The target was a DUF2007 domain-containing protein, or possibly a single domain of it. Its binding site combined a helical face, carrying both charged and nonpolar side chains, with neighbouring strands and loops. The binder was an antibody Fv.

Target sequence: MARKKIFSGSEILAQALQAKLEGAGISSTVKNNIQSSMISGLGTLAGTAVEVFVEEYDMEKAGPVIEAFKMGE

Starting design: VH: QVQLVETGGGLVQPGGSLRLSCEASEIFKGKPTLTWVRQAPGKGLEWVSLITGKGKTSLSDSLKGRFTVSRDNSKNTMNLEMNSLRAGDTAVYYCARSSSRGSYGMDVWGQGTTVTVSS VL: AIQLTQSPSSLSASVGDRVTITCQATHDISNWLNWYQQKPGKAPKLLIYDADNLYTGVPSRFSGSGFGTTFTFTISSLQPEDIATYFCHQVMMRRSIFGPGTKVEIK

The two are predicted to dock like this:
């Protein structure tokens, strides 16, 4: 099934979005460059992107969750 | 194809009031965020207000207390009440909707209605 | 409050040229940045959403990239019909903010 990227940003925000999606019964996956290493001194800086994906068939259900997340809800 | 049409623009004196309406040609799926955007002559785009699919409203800080946004429950419309109008409120006013699926790009825009505030 | 800036404010280029416009945000906005084209006397049209996604029906010469605070919009080969003003735009925390726009003209 096709996956759609719905977010690219900080790990903290990506994890928060995944939690919102999980609460709505929507599976998501992440792709990130920092998950394989611990943060050290200058580890994660601005510009490191964590991407969140959902299945295309979930996009209609996910849309309201994503919108609310962007609006601070 | 869904279309948005703004009405209610016109010439008004400073201190006056107008009510703008935005009517959609068909019912939106998913209750998208609806937005008012204005553009003064020769200037850029300026966000005025929005109302989310869950009914939460927000206005630009400079317009709080003078403008109010609402949706009409039965009519597939959005309204902008404008009070205490000033020369700086002269602009074309557009309504727009966000695209579905959580994208926040405004993919449907009306053609705008002109508000002129002049003595 | 978040502000968006754009550079350049205007540009002139020849048909076929690569055109690049930059949008800067004062705070991290993730990939929540959109690009619009506006021709004189017309409403804006959505070109790019969420930094790098081409909107349906938009020609492939348009593209976007970026994340965080710095975003780039590119026209790979400028065409006469691309004369317009281009705006970046973000929506976050129930606030919607536009950049000041970049006017693109043909030499």
């Amino acid at each position: 099934m096709a996956r759609k990227k719905i977010f690219s940003g900080s790990e903290i925000l990506a994890q928060a979005l995944q939690a919102k999606l999980e609460g709505a019964g929507i599976s998501s996956t992440v792709k990130n460059n920092i998950q394989s290493s611990m943060i050290s001194g200058l580890g994660t800086l601005a510009g490191t992107a964590v991407e969140v994906f959902v299945e295309e068939y979930d996009m209609e259900k996910a849309g309201p969750v994503i919108e609310a997340f962007k609006m601070g809800e | 194809q869904v279309q948005l049409v703004e009405t209610g623009g016109g010439l008004v004196q400073p201190g006056g009031s107008l009510r703008l309406s935005c009517e959609a040609s068909e019912i939106f799926k998913g209750k998208p965020t609806l937005t008012w955007v204005r553009q003064a002559p020769g200037k850029g785009l300026e966000w005025v207000s929005l109302i989310t699919g869950k009914g939460k409203t927000s206005l630009s800080d400079s317009l709080k207390g003078r403008f109010t946004v609402s949706r009409d429950n039965s009519k597939n419309t959005m309204n902008l009440e404008m009070n205490s109008l000033r020369a700086g409120d002269t602009a074309v006013y557009y309504c727009a909707r966000s695209s579905s699926r959580g994208s926040y790009g405004m993919d449907v825009w009306g053609q705008g209605t002109t508000v002129t505030v002049s003595s | 409050a978040i502000q968006l800036t754009q550079s350049p404010s205007s540009l002139s280029a020849s048909v076929g040229d690569r055109v690049t416009i930059t949008c800067q945000a004062t705070h991290d906005i993730s990939n929540w940045l959109n690009w619009y084209q506006q021709k004189p006397g017309k409403a804006p049209k959505l070109l790019i959403y969420d930094a790098d996604n081409l909107y349906t029906g938009v020609p492939s010469r348009f593209s976007g990239s970026g994340f965080g605070t710095t975003f780039t919009f590119t026209i790979s080969s400028l065409q006469p019909e691309d004369i317009a003003t281009y705006f970046c735009h973000q929506v976050m925390m129930r606030r919607s903010i536009f950049g000041p726009g970049t006017k693109v003209e043909i030499k």

Binder residues are marked HC (heavy chain) or LC (light chain) and numbered sequentially along each chain; unmarked residues belong to the target. All structures and outcomes here came from computation, and none was measured.

Initially, LC N31 paired with the backbone of S8, and LC W32 lay against F7, F69 and K70. HC T33 hydrogen-bonded to E67, while both chains surrounded M71. Each step was made on the baseline, the best design up to that point, and compared with it.

## Step 1: HC G53 and LC W32

The variant with HC G to Y at position 53 and LC W to Y at position 32 lost to the baseline on predicted affinity. HC G53 had only grazed E67, whereas LC W32 had covered F7, F69 and K70. A smaller ring might cover that patch less well, but the variant could not be placed reliably, so the cause remained open.

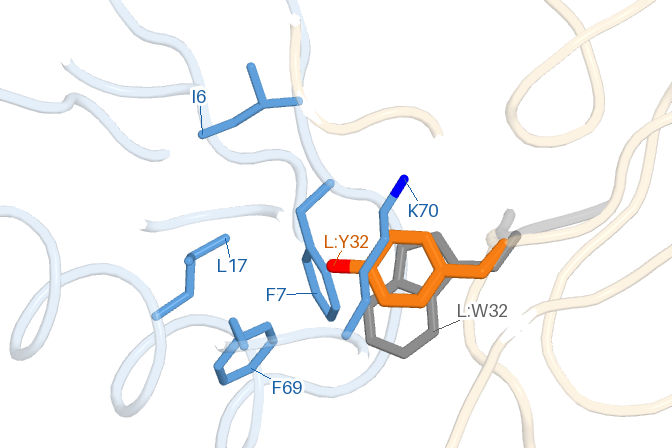
LC W to Y at position 32, with the old side chain gray, the new one orange, and target residues including F7, F69 and K70 blue. Dashes in these pictures mark polar contacts in a single prediction; the text goes by what most predictions agree on, which may be fewer bonds.

## Step 2: HC R101

Following HC R to Y at position 101, the binder was predicted to bind about as strongly as before. This CDR-H3 arginine had formed salt bridges with E56 and E60 and rested on M59. Tyrosine kept only the M59 contact, suggesting that the charge pairs added little net benefit. The baseline retained arginine.

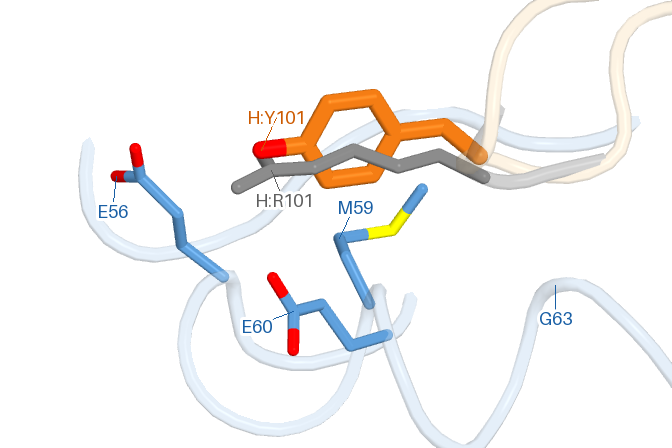
HC R to Y at position 101, beside target E56, M59 and E60.

## Step 3: HC G102 and LC N31

With HC G to L at position 102 and LC N to D at position 31, the modelled grip was worse. HC G102 had skimmed G63, I66, E67 and K70, and LC N31 had engaged F7 and S8. No dependable arrangement emerged for the variant, so contacts could not explain the loss.

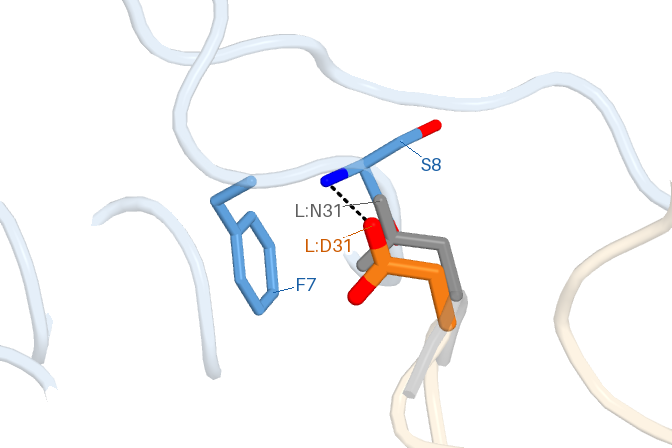
LC N to D at position 31, beside target F7 and S8.

## Step 4: HC Y104 and LC V91

Once the binder underwent HC Y to D at position 104 and LC V to L at position 91, its complex was expected to form more readily. The tyrosine had hydrogen-bonded to the E67 backbone and lain against E67, K70 and M71; aspartate merely brushed K70. Leucine preserved valine's contact with M71, HC T33 also reached M71, and LC Y49 gained a hydrogen bond to K4.

An acid near K70 or a snugger fit around M71 may have helped. Both substitutions entered the baseline.

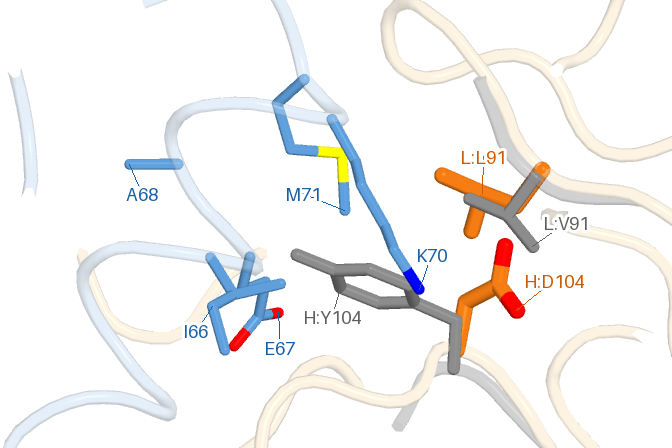
HC Y to D at position 104 and LC V to L at position 91, near target E67, K70 and M71.

## Step 5: HC T33 and HC D104

The computed outcome of HC T to D at position 33 and HC D to P at position 104 was a less stable complex. In CDR-H1, a hydrogen bond to E67 gave way to a negative charge beside that glutamate, a likely source of repulsion. Proline made closer contact with K70 than aspartate had, but offered no complementary charge.

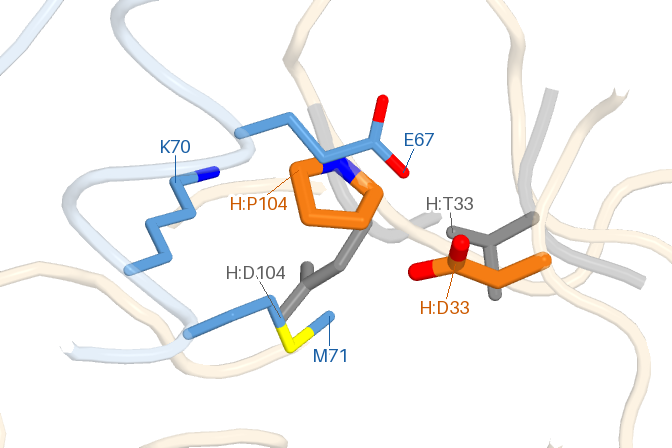
HC T to D at position 33 and HC D to P at position 104, near target E67, K70 and M71.

## Step 6: HC D104 and LC D52

Against the baseline, the variant with HC D to Y at position 104 and LC D to Y at position 52 lost on predicted affinity. HC D104 had sat near K70 and LC D52 had formed a salt bridge with K5, but neither tyrosine found a lasting partner. The binder shifted, separating HC T33 from E67 and HC R101 from E56 and M59.

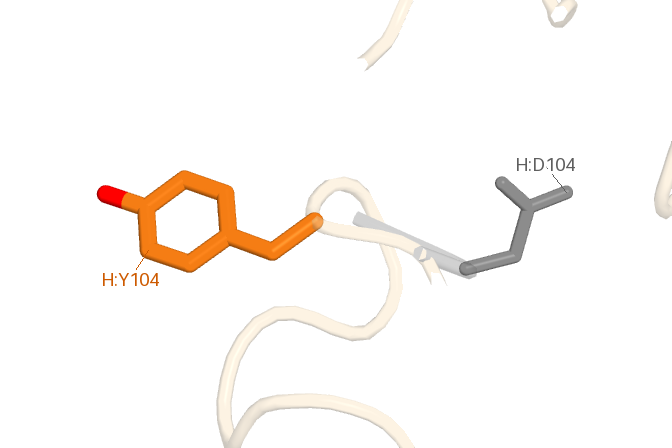
HC D to Y at position 104, with the old binder laid onto the new pose and no target residue close enough to draw.

## Step 7: HC S103 and LC R94

Following HC S to G at position 103 and LC R to G at position 94, predicted binding was weaker. HC residue 103 stayed at the fringe of K70. In CDR-L3, arginine's packing against M71 and salt bridge with E73 gave way to a backbone hydrogen bond with K70. HC D104 gained a salt bridge with K70, but lost packing or added loop flexibility may have outweighed it.

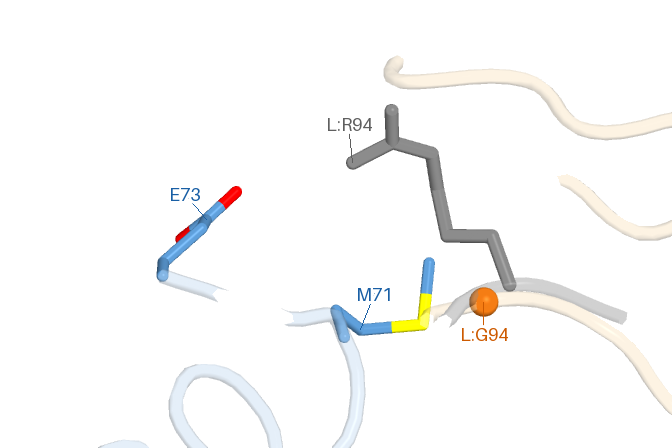
LC R to G at position 94, beside target M71 and E73.

## Step 8: LC N31 and LC M92

With LC N to H at position 31 and LC M to V at position 92, the binder was predicted to grip less well. Histidine preserved the packing against F7 and S8 and the backbone pairing, but traded asparagine's additional hydrogen bond to the S8 backbone for one to that of I6. LC residue 92 still only grazed K70, and LC Y49 lost its bond to K4. These modest changes offered no clear cause.

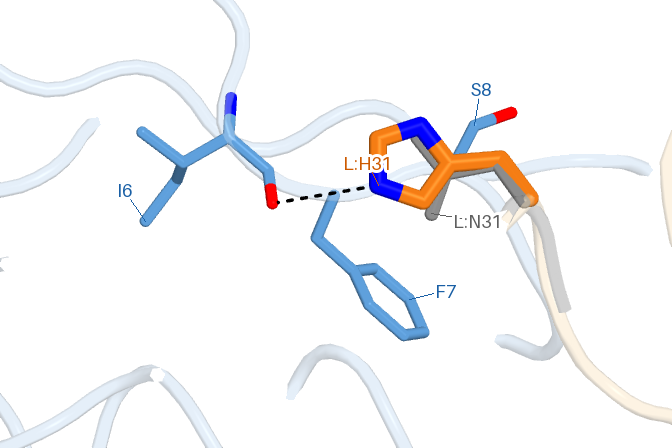
LC N to H at position 31, beside target I6, F7 and S8.

## Step 9: HC S100 and LC D50

After HC S to G at position 100 and LC D to N at position 50, the complex was expected to form less readily. HC residue 100 remained peripheral. In CDR-L2, the neutral amide gave up aspartate's salt bridge with K70, and the HC G102 backbone also released that lysine. HC D104 took up a salt bridge with K70, apparently without making up the difference.

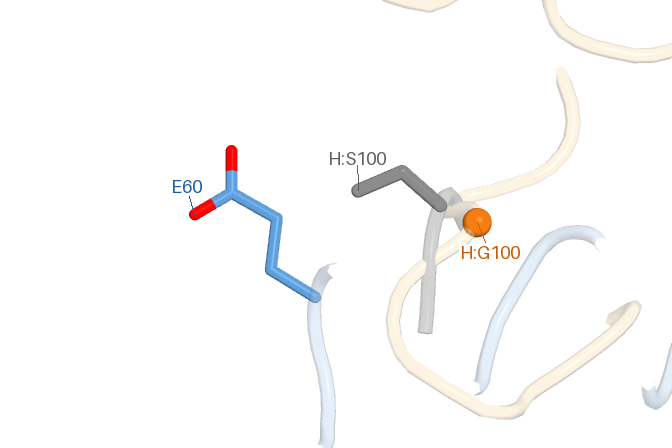
HC S to G at position 100, near target E60.

## Step 10: LC N53

Substituting LC N to L at position 53 destabilized the modelled complex. Asparagine had made glancing contact with K4, and leucine did the same with K5. The contacts explained little, although a nonpolar side chain may be ill suited to this charged rim.

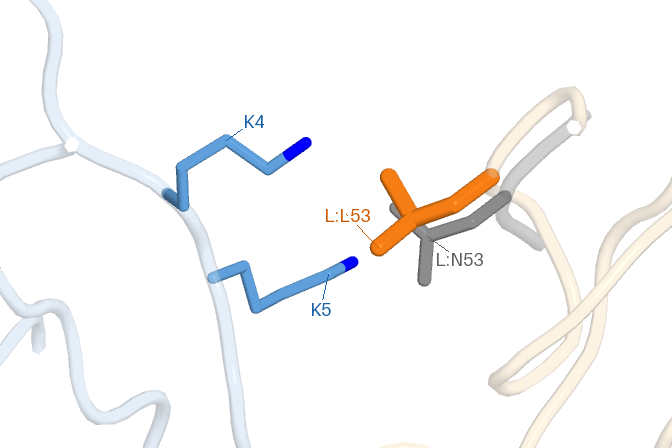
LC N to L at position 53, near target K4 and K5.

## Step 11: LC W32 and LC N53

The variant with LC W to V at position 32 and LC N to Q at position 53 trailed the baseline in predicted affinity. Where tryptophan had spanned F7, F69 and K70, valine scarcely reached K70, and neighbouring LC N31 lost its packing against F7. Glutamine stayed loosely beside K4 and K5. New contacts formed elsewhere, and losing the broad aromatic surface was the likeliest cost, though it was not tested alone.

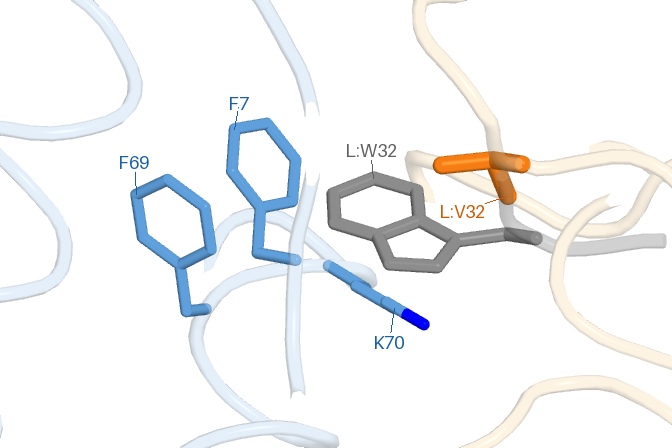
LC W to V at position 32, with target F7, F69 and K70.

## Step 12: LC N53

Following LC N to R at position 53, the binder was predicted to bind more weakly. Unlike asparagine, arginine hydrogen-bonded to the K5 backbone, but it brought positive charge close to K4, which lost its bond with LC Y49. Repulsion may have contributed, although neutral leucine had also fared worse, hinting at a preference for a short polar residue.

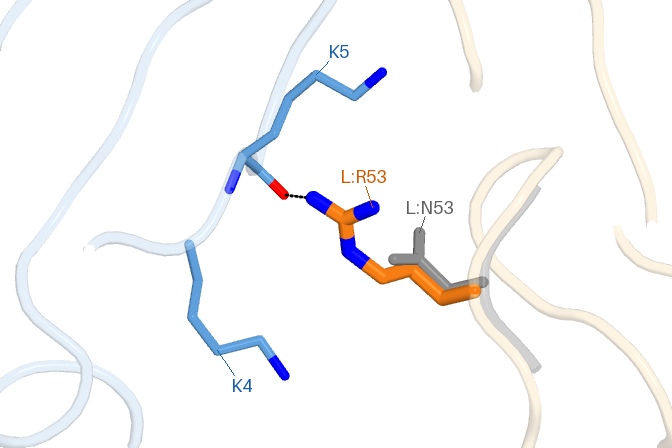
LC N to R at position 53, near target K4 and K5.

## Step 13: HC R101 and LC M93

With HC R to I at position 101 and LC M to A at position 93, the computed grip worsened. Isoleucine gave up the salt bridges with E56 and E60 and hardly reached M59. Alanine kept the backbone hydrogen bond to K70 but lost methionine's contact with G72. Since tyrosine had shed the same salt bridges without evident cost, reduced packing was the more plausible explanation.

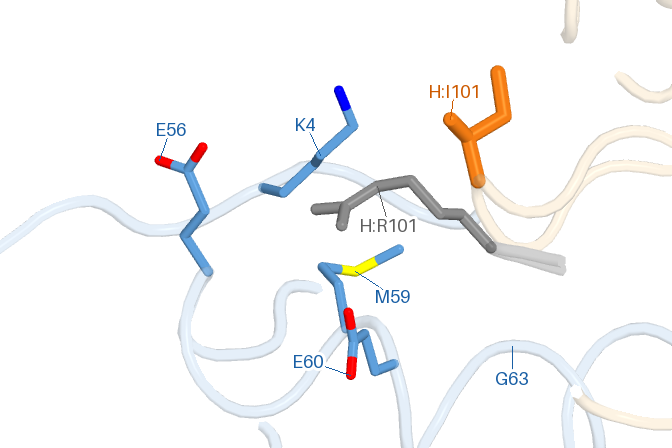
HC R to I at position 101, beside target E56, M59 and E60.

## Step 14: LC N31

Once the binder underwent LC N to R at position 31, its complex was expected to form far less readily. Asparagine had fitted closely against F7 and S8, hydrogen-bonding to the strand's backbone. A long cationic side chain may have disrupted that fit, but the variant's placement was too uncertain to show this.

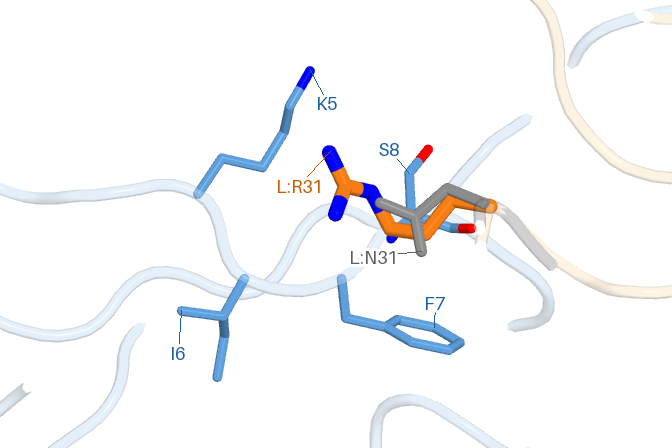
LC N to R at position 31, with the variant laid onto the earlier design's pose beside target K5, I6, F7 and S8.

## Step 15: HC G102

The predicted outcome of HC G to W at position 102 was a more stable complex. Tryptophan retained glycine's backbone hydrogen bond to K70 and laid its ring against M59, G63 and I66. A helical glycine such as G63 leaves a shallow hollow, and covering it probably helped.

The binder also shifted. HC L50 met M71, and HC T52 and the HC G53 backbone engaged E67, while HC T33 left both residues and HC R101 released E56. This variant became the baseline.

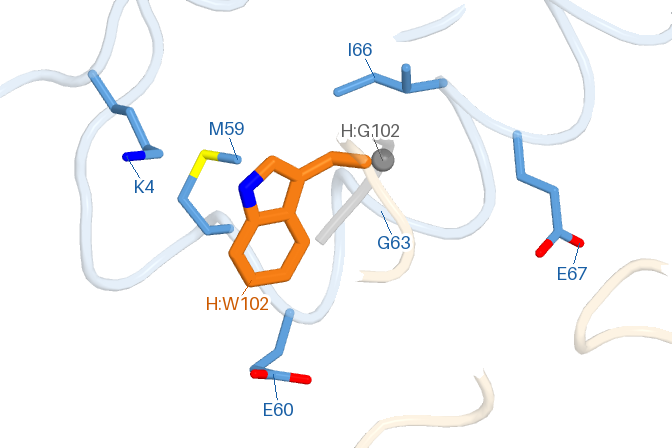
HC G to W at position 102, with target M59, G63 and I66.

## Step 16: HC K56 and LC R94

Against the baseline, the variant with HC K to I at position 56 and LC R to W at position 94 lost heavily on predicted affinity. The CDR-H2 lysine had lain against M71 and formed a salt bridge with E73; isoleucine held no consistent contact. Tryptophan still met M71 but lacked arginine's backbone hydrogen bond to K70. HC L50 and HC T52 also lost their packing, suggesting a wider loosening of CDR-H2.

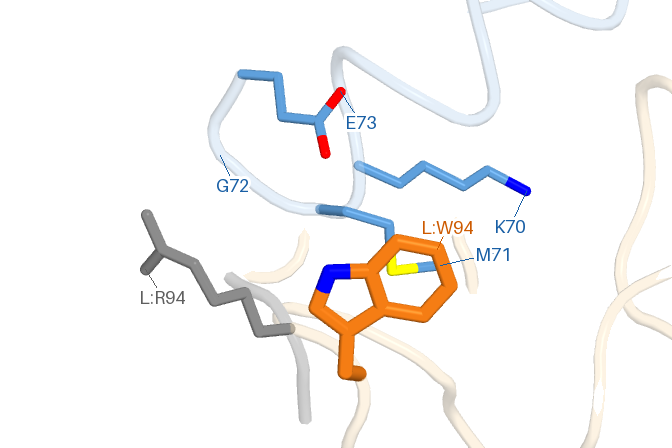
LC R to W at position 94, beside target K70, M71 and E73.

## Step 17: HC T52 and HC S103

Following HC T to G at position 52 and HC S to A at position 103, modelled binding was far weaker. Threonine had fitted against E67 and M71, whereas glycine only brushed M71. Alanine gained a backbone hydrogen bond to K70, but the binder shifted, parting HC G53 from E67 and HC K56 from M71. Renewed contacts from HC T33 and LC D50 apparently could not compensate.

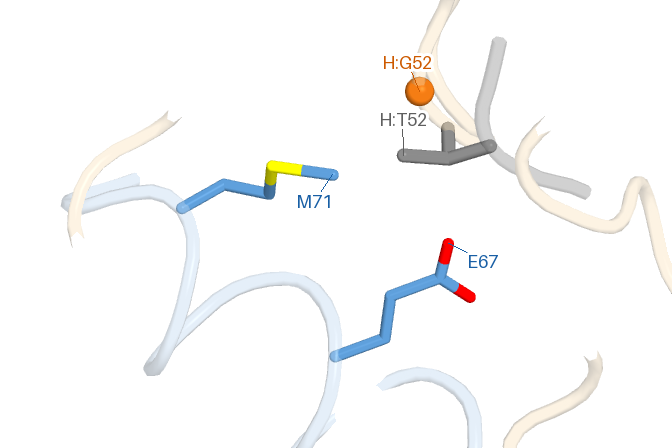
HC T to G at position 52, beside target E67 and M71.

## Step 18: LC S30 and LC N31

With LC S to G at position 30 and LC N to D at position 31, the binder was predicted to grip better. Glycine exchanged serine's packing against F7 for light contact with F7, S8, G9 and L13, and aspartate kept all of asparagine's interactions. Elsewhere, new packing joined HC K56 to E73, LC F67 to Q35 and LC M92 to K70.

Glycine may have let CDR-L1 settle, or the acid may have suited the nearby target lysines. The same aspartate had belonged to a losing pair in step 3, so that result had been no verdict on it alone. Both substitutions were kept.

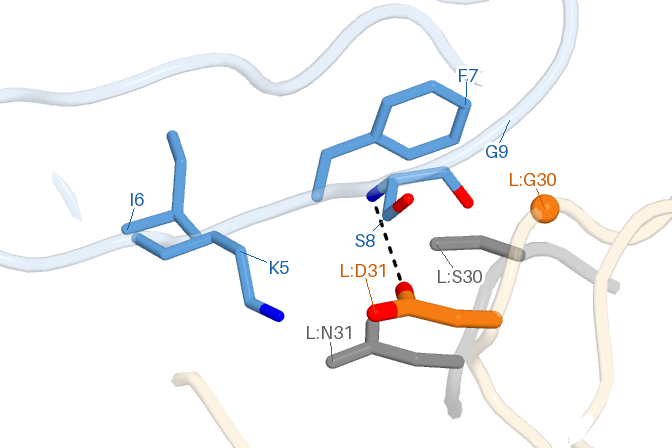
LC S to G at position 30 and LC N to D at position 31, beside target F7, S8 and G9.

## The resulting design

The best design came from step 18 and was predicted to bind far better than the start. It carried HC W102, HC D104, LC G30, LC D31 and LC L91.

Final design: VH: QVQLVETGGGLVQPGGSLRLSCEASEIFKGKPTLTWVRQAPGKGLEWVSLITGKGKTSLSDSLKGRFTVSRDNSKNTMNLEMNSLRAGDTAVYYCARSSSRWSDGMDVWGQGTTVTVSS VL: AIQLTQSPSSLSASVGDRVTITCQATHDIGDWLNWYQQKPGKAPKLLIYDADNLYTGVPSRFSGSGFGTTFTFTISSLQPEDIATYFCHQLMMRRSIFGPGTKVEIK

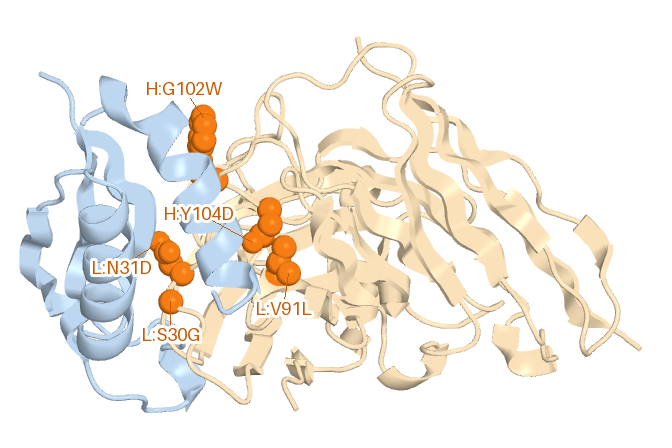
The whole final complex, with the target pale blue, the binder pale orange and side chains that differ from the start as orange spheres.

## What the target wanted from a binder

Along the helical face, the predictions favored broad aromatic side chains: HC W102 over M59, G63 and I66, and LC W32 against F7, L17, I66, F69 and K70. K70 was a hub, forming a salt bridge with HC D104 and hydrogen bonds with the backbones of HC W102, LC M93 and LC R94. Around E67, M71 and E73, the favored design combined packing from HC L50 and HC T52 with long basic side chains at HC positions 56 and 101 and LC position 94.

At the strand edge, the predictions favored a compact polar residue at LC position 31 for pairing with S8, best as aspartate preceded by glycine. The framework aromatic LC F67 extended the interface over G9, Q35 and G47 to A49.

The predictions disfavored arginine at LC position 31, and leucine or arginine at LC position 53. Paired substitutions also argued, less conclusively, against placing an acid beside E67, shrinking LC W32, removing the CDR-L2 acids, or giving up the side chains of HC T52, HC K56 and LC R94 around M71.